Redesigning a minibinder for holo-[acyl-carrier-protein] synthase

The target is holo-[acyl-carrier-protein] synthase from Maridesulfovibrio salexigens.

Target sequence: MIIGLGIDITELDRIKRSLDKYGERFAEKILTPAEIELIPAKNPVPYVAARFAAKEAAVKALGTGFAEGITFHTIEITRLDSGAPQLNFLGKALERSKSMGVEGIHISITHGRDTAAAVVVLEK

Starting binder: MSRELLEEYRDLKIYLDRERDVLIFEFPDMTFEVPVKGLNPHEIARLAVKQLKEQDEEERRRRR

All structures and outcomes here are computed predictions, not laboratory measurements.

Does L39Y leave the binder binding better or worse than the starting sequence, our first template? Prediction: worse. The binder's Leu39 sits in a loop, against the target's Ile2, His106 and Glu123. Tyrosine keeps Ile2, reaches Met1 and hydrogen bonds to the target's backbone at Ile2 and Ile3, but leaves His106 and Glu123. The binder's Asp29 also loses its hydrogen bonds. The gains apparently fail to cover these losses, and the template keeps leucine.

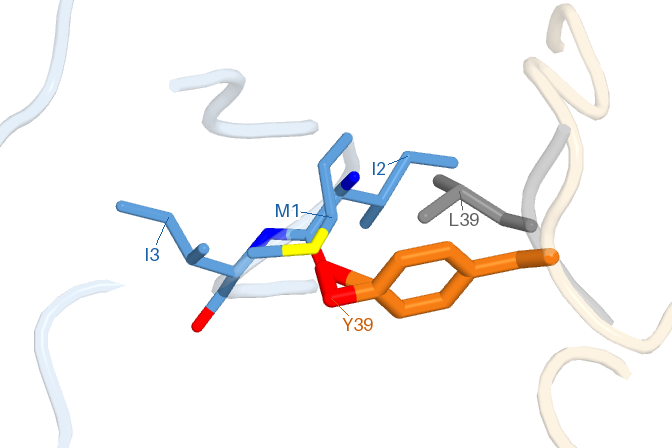
L39Y beside the target's Met1, Ile2 and Ile3, with the old side chain gray, the new one orange and target residues blue. These views use one predicted model apiece and draw its polar contacts as dashes; the text counts only contacts that most of the models share.

How does D29Y affect the favorability of binding? Prediction: it goes up. In a binder loop, Asp29 hydrogen bonds to the target's Thr115 and the backbone of Asp114, but holds its negative charge near that of Asp114. Tyrosine gives up those bonds and rests against Thr115. Relief from repulsion, or the new packing, may be what helps in this setting. This design becomes the template.

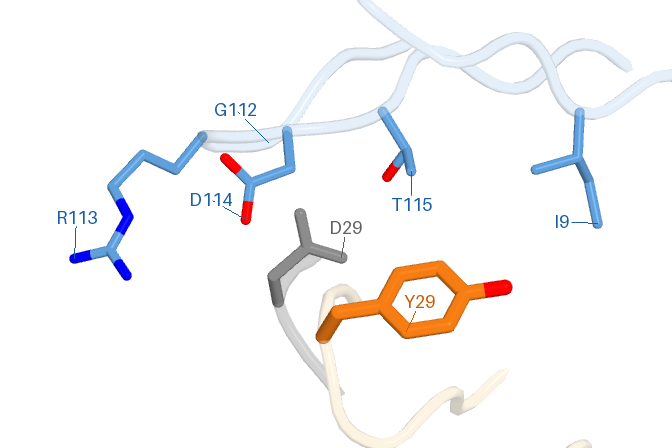
D29Y with the target's Ile9 and Gly112 through Thr115.

Does Q55I make this a better binder? Prediction: no, a worse one. From the binder's helix, Gln55 hydrogen bonds to the target's Lys60 and the backbone of Ile7. Isoleucine's side chain cannot form such bonds and only grazes these residues, which probably explains the decline. Gln55 stays.

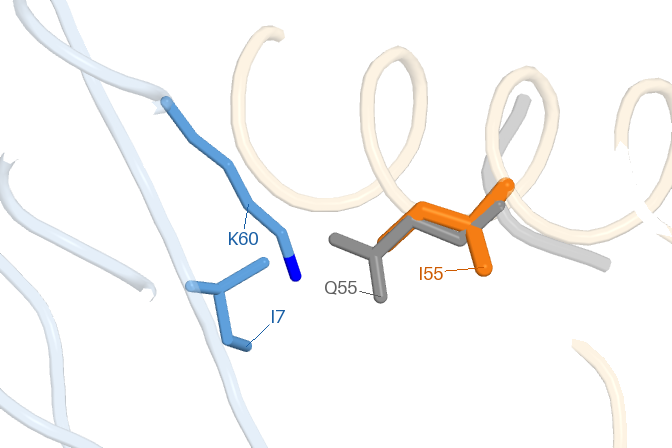
Q55I near the target's Ile7 and Lys60.

How does L39I rate as a change to binding? Prediction: very harmful, most likely. Isoleucine has the same atoms as leucine but branches closer to the backbone. It still meets the target's Ile2 while missing His106 and Glu123, which suggests that this loop position depends on shape as well as hydrophobicity. The replacement is dropped.

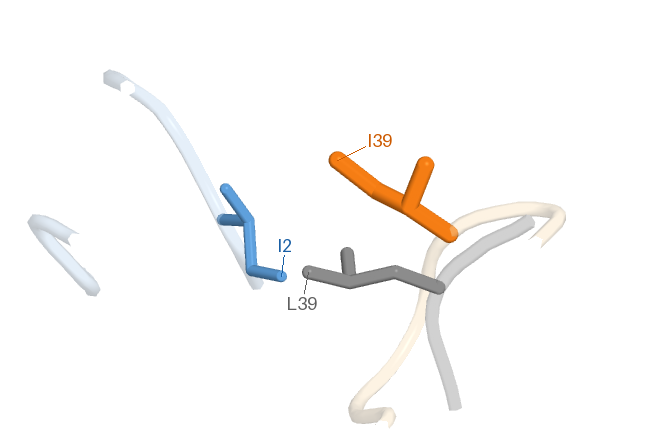
L39I next to the target's Ile2.

After F27L, does the binder attach better than before? Prediction: no, about as before. Phe27, on a binder strand, lies against the target's Ile9, which the smaller leucine only brushes. Close packing by the ring seems dispensable here, but with nothing gained the template keeps Phe27.

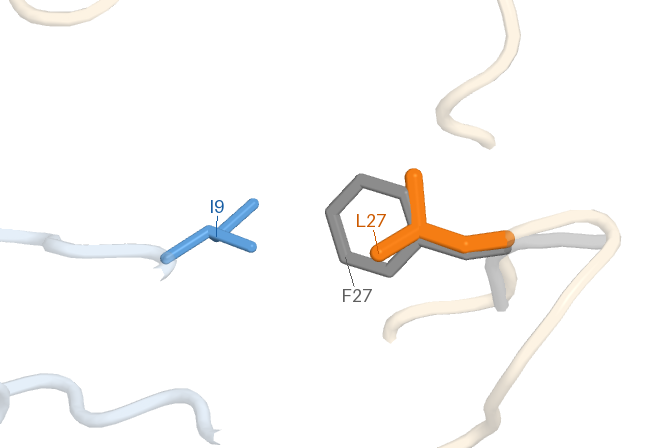
F27L beside the target's Ile9.

Is it true that L47V would impair recognition of the target? Prediction: true, and severely. Both side chains touch the target's Leu5 from the binder's helix. Elsewhere, despite some new contacts, the binder's Lys37 and Leu39 lose the target's His106, and Leu39 also loses Glu123. Valine is shorter and less suited to helices, so it may alter how the helix and nearby loop settle. Leu47 stays.

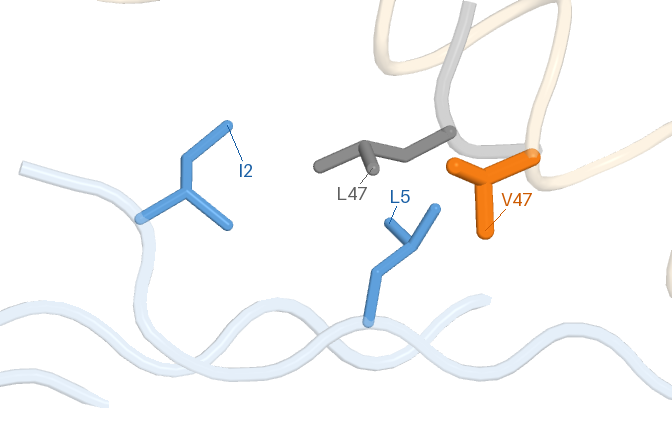
L47V with the target's Ile2 and Leu5.

Is binding better or worse than the template's with L39V? Prediction: far worse. Like isoleucine, valine in this loop holds on to the target's Ile2 but not His106 or Glu123. The whole binder also shifts, and its Phe25 parts from the target's Val119. A short, early-branching side chain seems unable to span the gap that leucine fills, and the template is unchanged.

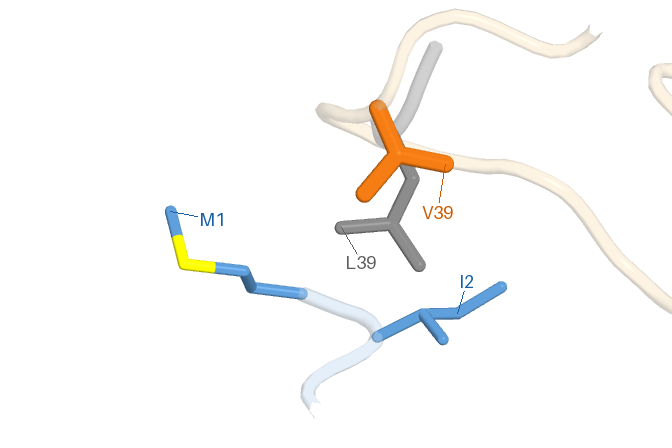
L39V near the target's Met1 and Ile2.

What does L39F do to the favorability of binding? Prediction: it falls sharply. The modelled binder has no reliable placement on the target, so there are no new contacts to compare with leucine's. A rigid ring may fit poorly among the target's Ile2, His106 and Glu123, but that is a guess. Leu39 is kept.

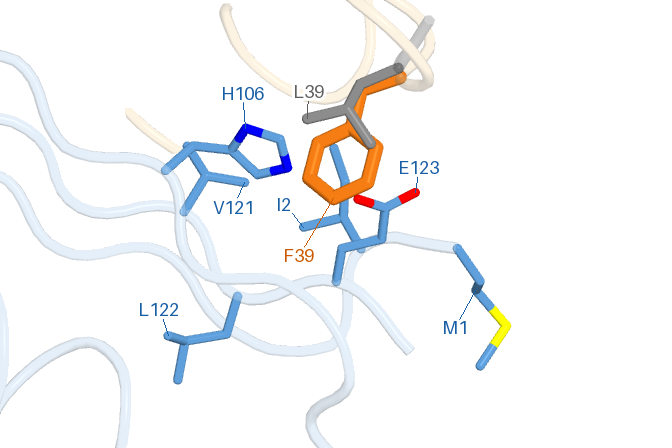
L39F among target residues including Ile2, His106, Val121 and Glu123.

Does V34L make for a better binder? Prediction: yes, it does. Val34, on a binder strand, touches the target's Val119. Leucine keeps that contact and extends to His106, Ile107 and Ser108, while the binder's Phe32 also comes against Ser108. Some loop contacts are lost, but the longer side chain plausibly covers the target's strands more fully. This design is the new template.

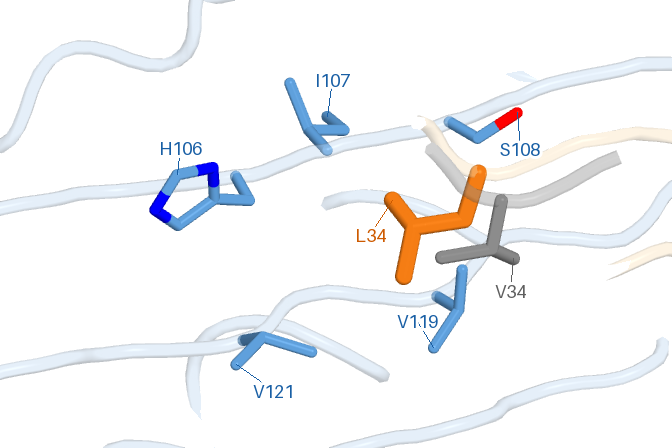
V34L with the target's His106, Ile107, Ser108, Val119 and Val121.

How should Y29Q be rated for its effect on binding? Prediction: probably harmful. In the current template, the binder's Tyr29 leans on Arg113 in a target loop. Glutamine lies against Thr115 instead, and the binder's Met30 and Phe32 lose the target's Gly112 and Ser108, respectively. Glutamine is uncharged too, so avoiding a negative charge does not seem to be the whole story here. Tyr29 stays.

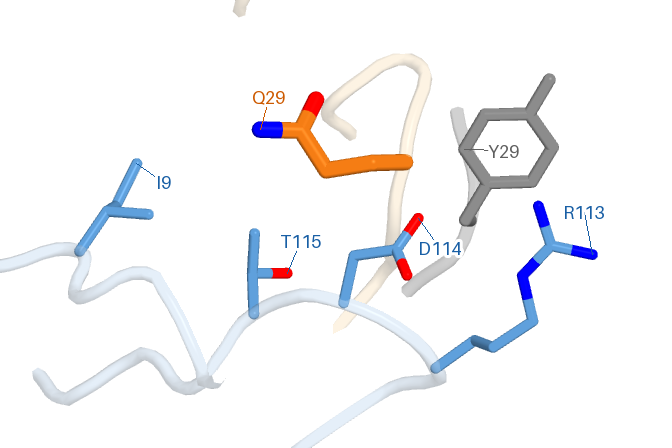
Y29Q near the target's Ile9, Arg113, Asp114 and Thr115.

Does the binder attach more firmly after L47M? Prediction: no, much as before. Methionine preserves this helix position's contact with the target's Leu5 and adds Ile2. Long, hydrophobic and comfortable in a helix, it appears to stand in for leucine where valine could not. The added contact brings no clear benefit, so the template keeps Leu47.

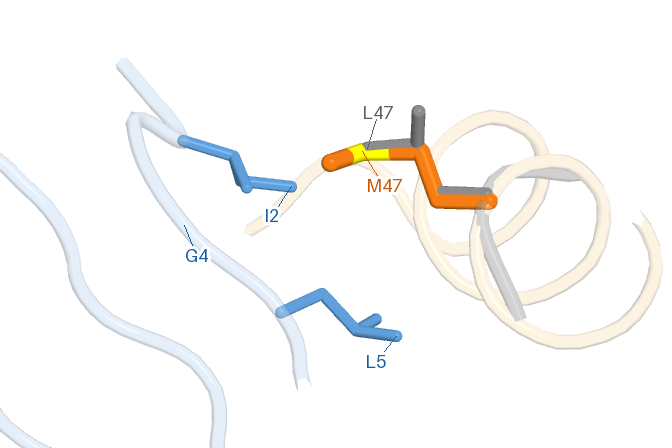
L47M beside the target's Ile2, Gly4 and Leu5.

Would I44W impair recognition of the target? Prediction: yes, greatly. Ile44, in the binder's helix, nestles among the target's Ile2, Leu5 and Val121. Tryptophan trades Val121 for Gly4, and the binder moves, separating its Phe25, Tyr29 and Met30 from the target's Val119, Arg113 and Gly112, respectively. The double ring is probably too large for this hydrophobic patch. Ile44 remains.

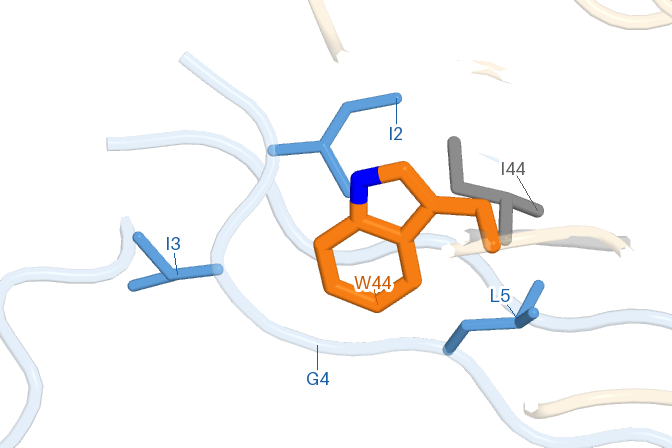
I44W with the target's Ile2 through Leu5.

Does E33L leave binding better or worse? Prediction: neither, it looks about equal. The binder's Glu33 sits on a strand and hydrogen bonds to the target's Ser108 through its own backbone. Leucine makes the same bond, which likely explains why such a different side chain is tolerated. The template retains Glu33.

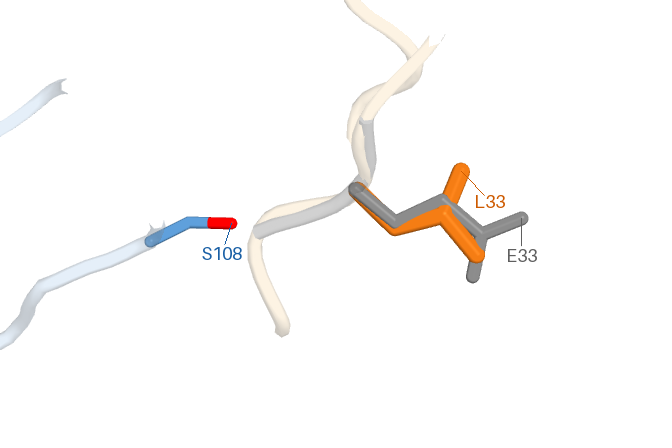
E33L next to the target's Ser108.

How does the favorability of binding respond to F25W? Prediction: it rises. On this binder strand, phenylalanine and tryptophan both press against the target's Ile7 and Val119, and the binder's Leu34 actually loses Val119. The larger ring may cover these hydrophobic residues more completely, though the contacts alone do not explain the gain. Trp25 is carried into the template.

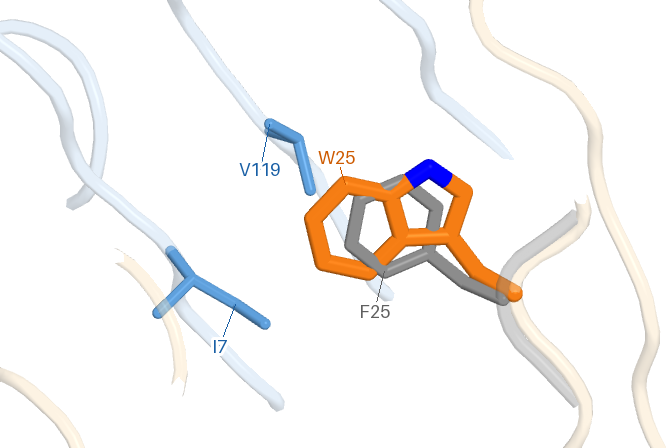
F25W beside the target's Ile7 and Val119.

Does A48W improve the binder? Prediction: no, it makes it much worse. Ala48, in the binder's helix, only skims the target's Leu5 and Ile7. Tryptophan engages both, along with Gly6 and Val119, but the binder's Trp25 loses Ile7, and its Tyr29 and Met30 lose the target's Arg113 and His111, respectively. The new ring probably competes for space that is already well used. Ala48 stays.

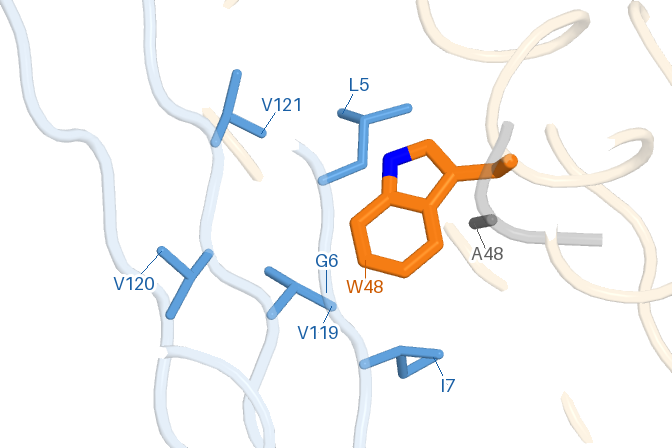
A48W with the target's Leu5 through Ile7 and Val119 through Val121.

How does L47M rate now that the template carries Trp25? Prediction: neutral, most likely. Methionine again reaches from the helix to the target's Ile2 as well as Leu5, where leucine meets only Leu5. Touching more of the target need not strengthen predicted binding, and the replacement is not adopted.

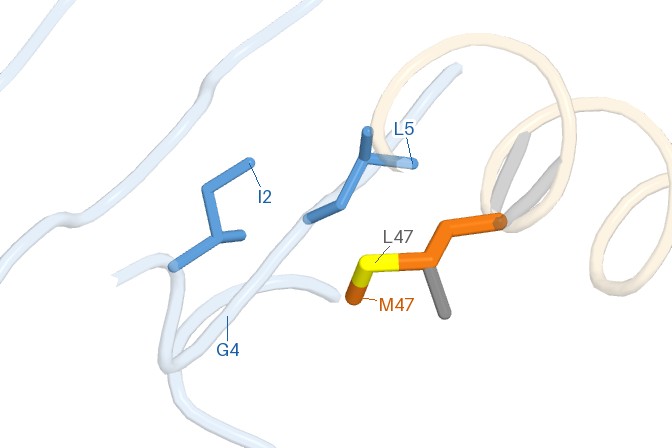
L47M near the target's Ile2, Gly4 and Leu5.

With Y29D, which restores the starting residue, does the binder attach better? Prediction: no, about the same. Tyrosine's packing against the target's Arg113 gives way to contact with Gly112 and hydrogen bonds to Thr115 and the backbone of Arg113 through Thr115. These may offset the renewed repulsion from the target's Asp114. Tyrosine's earlier advantage thus seems to depend on the rest of the binder, which has since gained Leu34 and Trp25. The template keeps Tyr29.

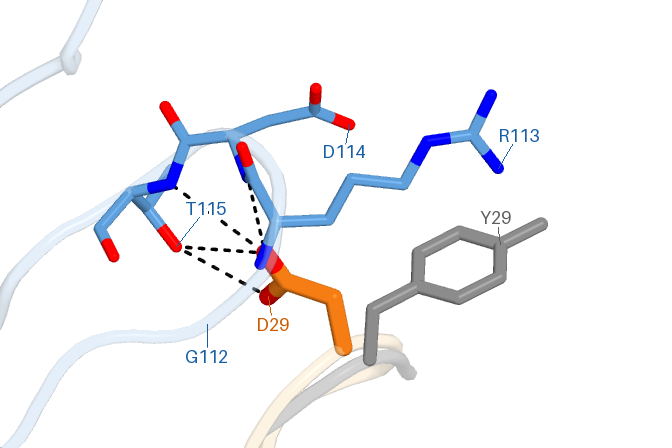
Y29D with the target's Gly112 through Thr115.

Is it true that Q51N would impair recognition? Prediction: not true, recognition holds steady. From the binder's helix, Gln51 hydrogen bonds to the target's backbone at Leu5 and Ile7 and lies against Gly6, Ile7 and Lys60. The shorter asparagine retains only the bond and packing at Ile7, which may be the part that matters most. Gln51 is kept.

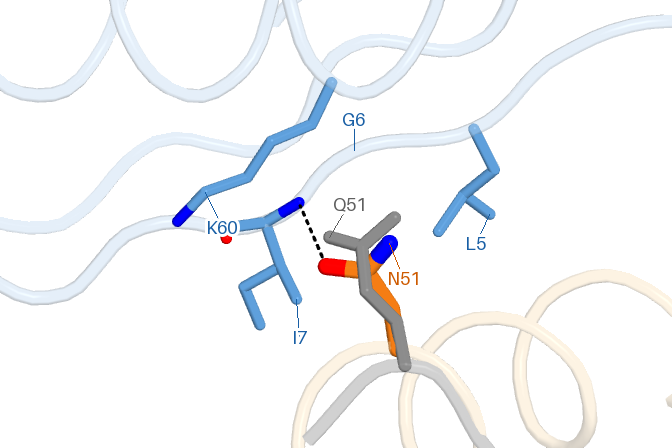
Q51N beside the target's Leu5, Gly6, Ile7 and Lys60.

The best design overall combines D29Y, V34L and F25W. It is predicted to bind far better than the starting binder, and its interface is modelled with confidence.

Final binder: MSRELLEEYRDLKIYLDRERDVLIWEFPYMTFELPVKGLNPHEIARLAVKQLKEQDEEERRRRR

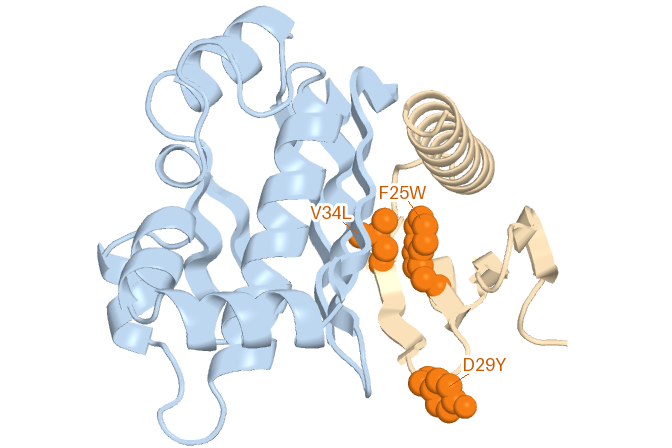
The final complex, with the target pale blue, the binder pale orange and the side chains from F25W, D29Y and V34L as orange spheres.

The predictions favor a binder that covers this target's strands with well-fitted hydrophobic side chains. On the binder's strands, that means tryptophan at 25 over the target's Ile7 and Val119, and leucine at 34 reaching His106 through Ser108. The binder's Met30 and Phe32 also make broad contact, though no replacement tests them. At the target's Ile2 and Leu5, the favored choices are isoleucine at binder position 44 and leucine or methionine at 47. Loop position 39, facing the target's His106 and Glu123, prefers leucine to every alternative tried.

Polar contacts have a place too. Near the target's Ile7 backbone and Lys60, the predictions favor glutamine at binder position 55 and accept either glutamine or asparagine at 51. At 29, tyrosine does better than glutamine, while aspartate matches it in the final setting. Positions 27 and 33 tolerate leucine.

What the predictions disfavor in the binder is aromatic or early-branching residues at 39, valine at 47, a hydrophobic isoleucine at 55, and tryptophan at 44 or 48. Added bulk appears to help only where it fits without displacing the rest of the interface.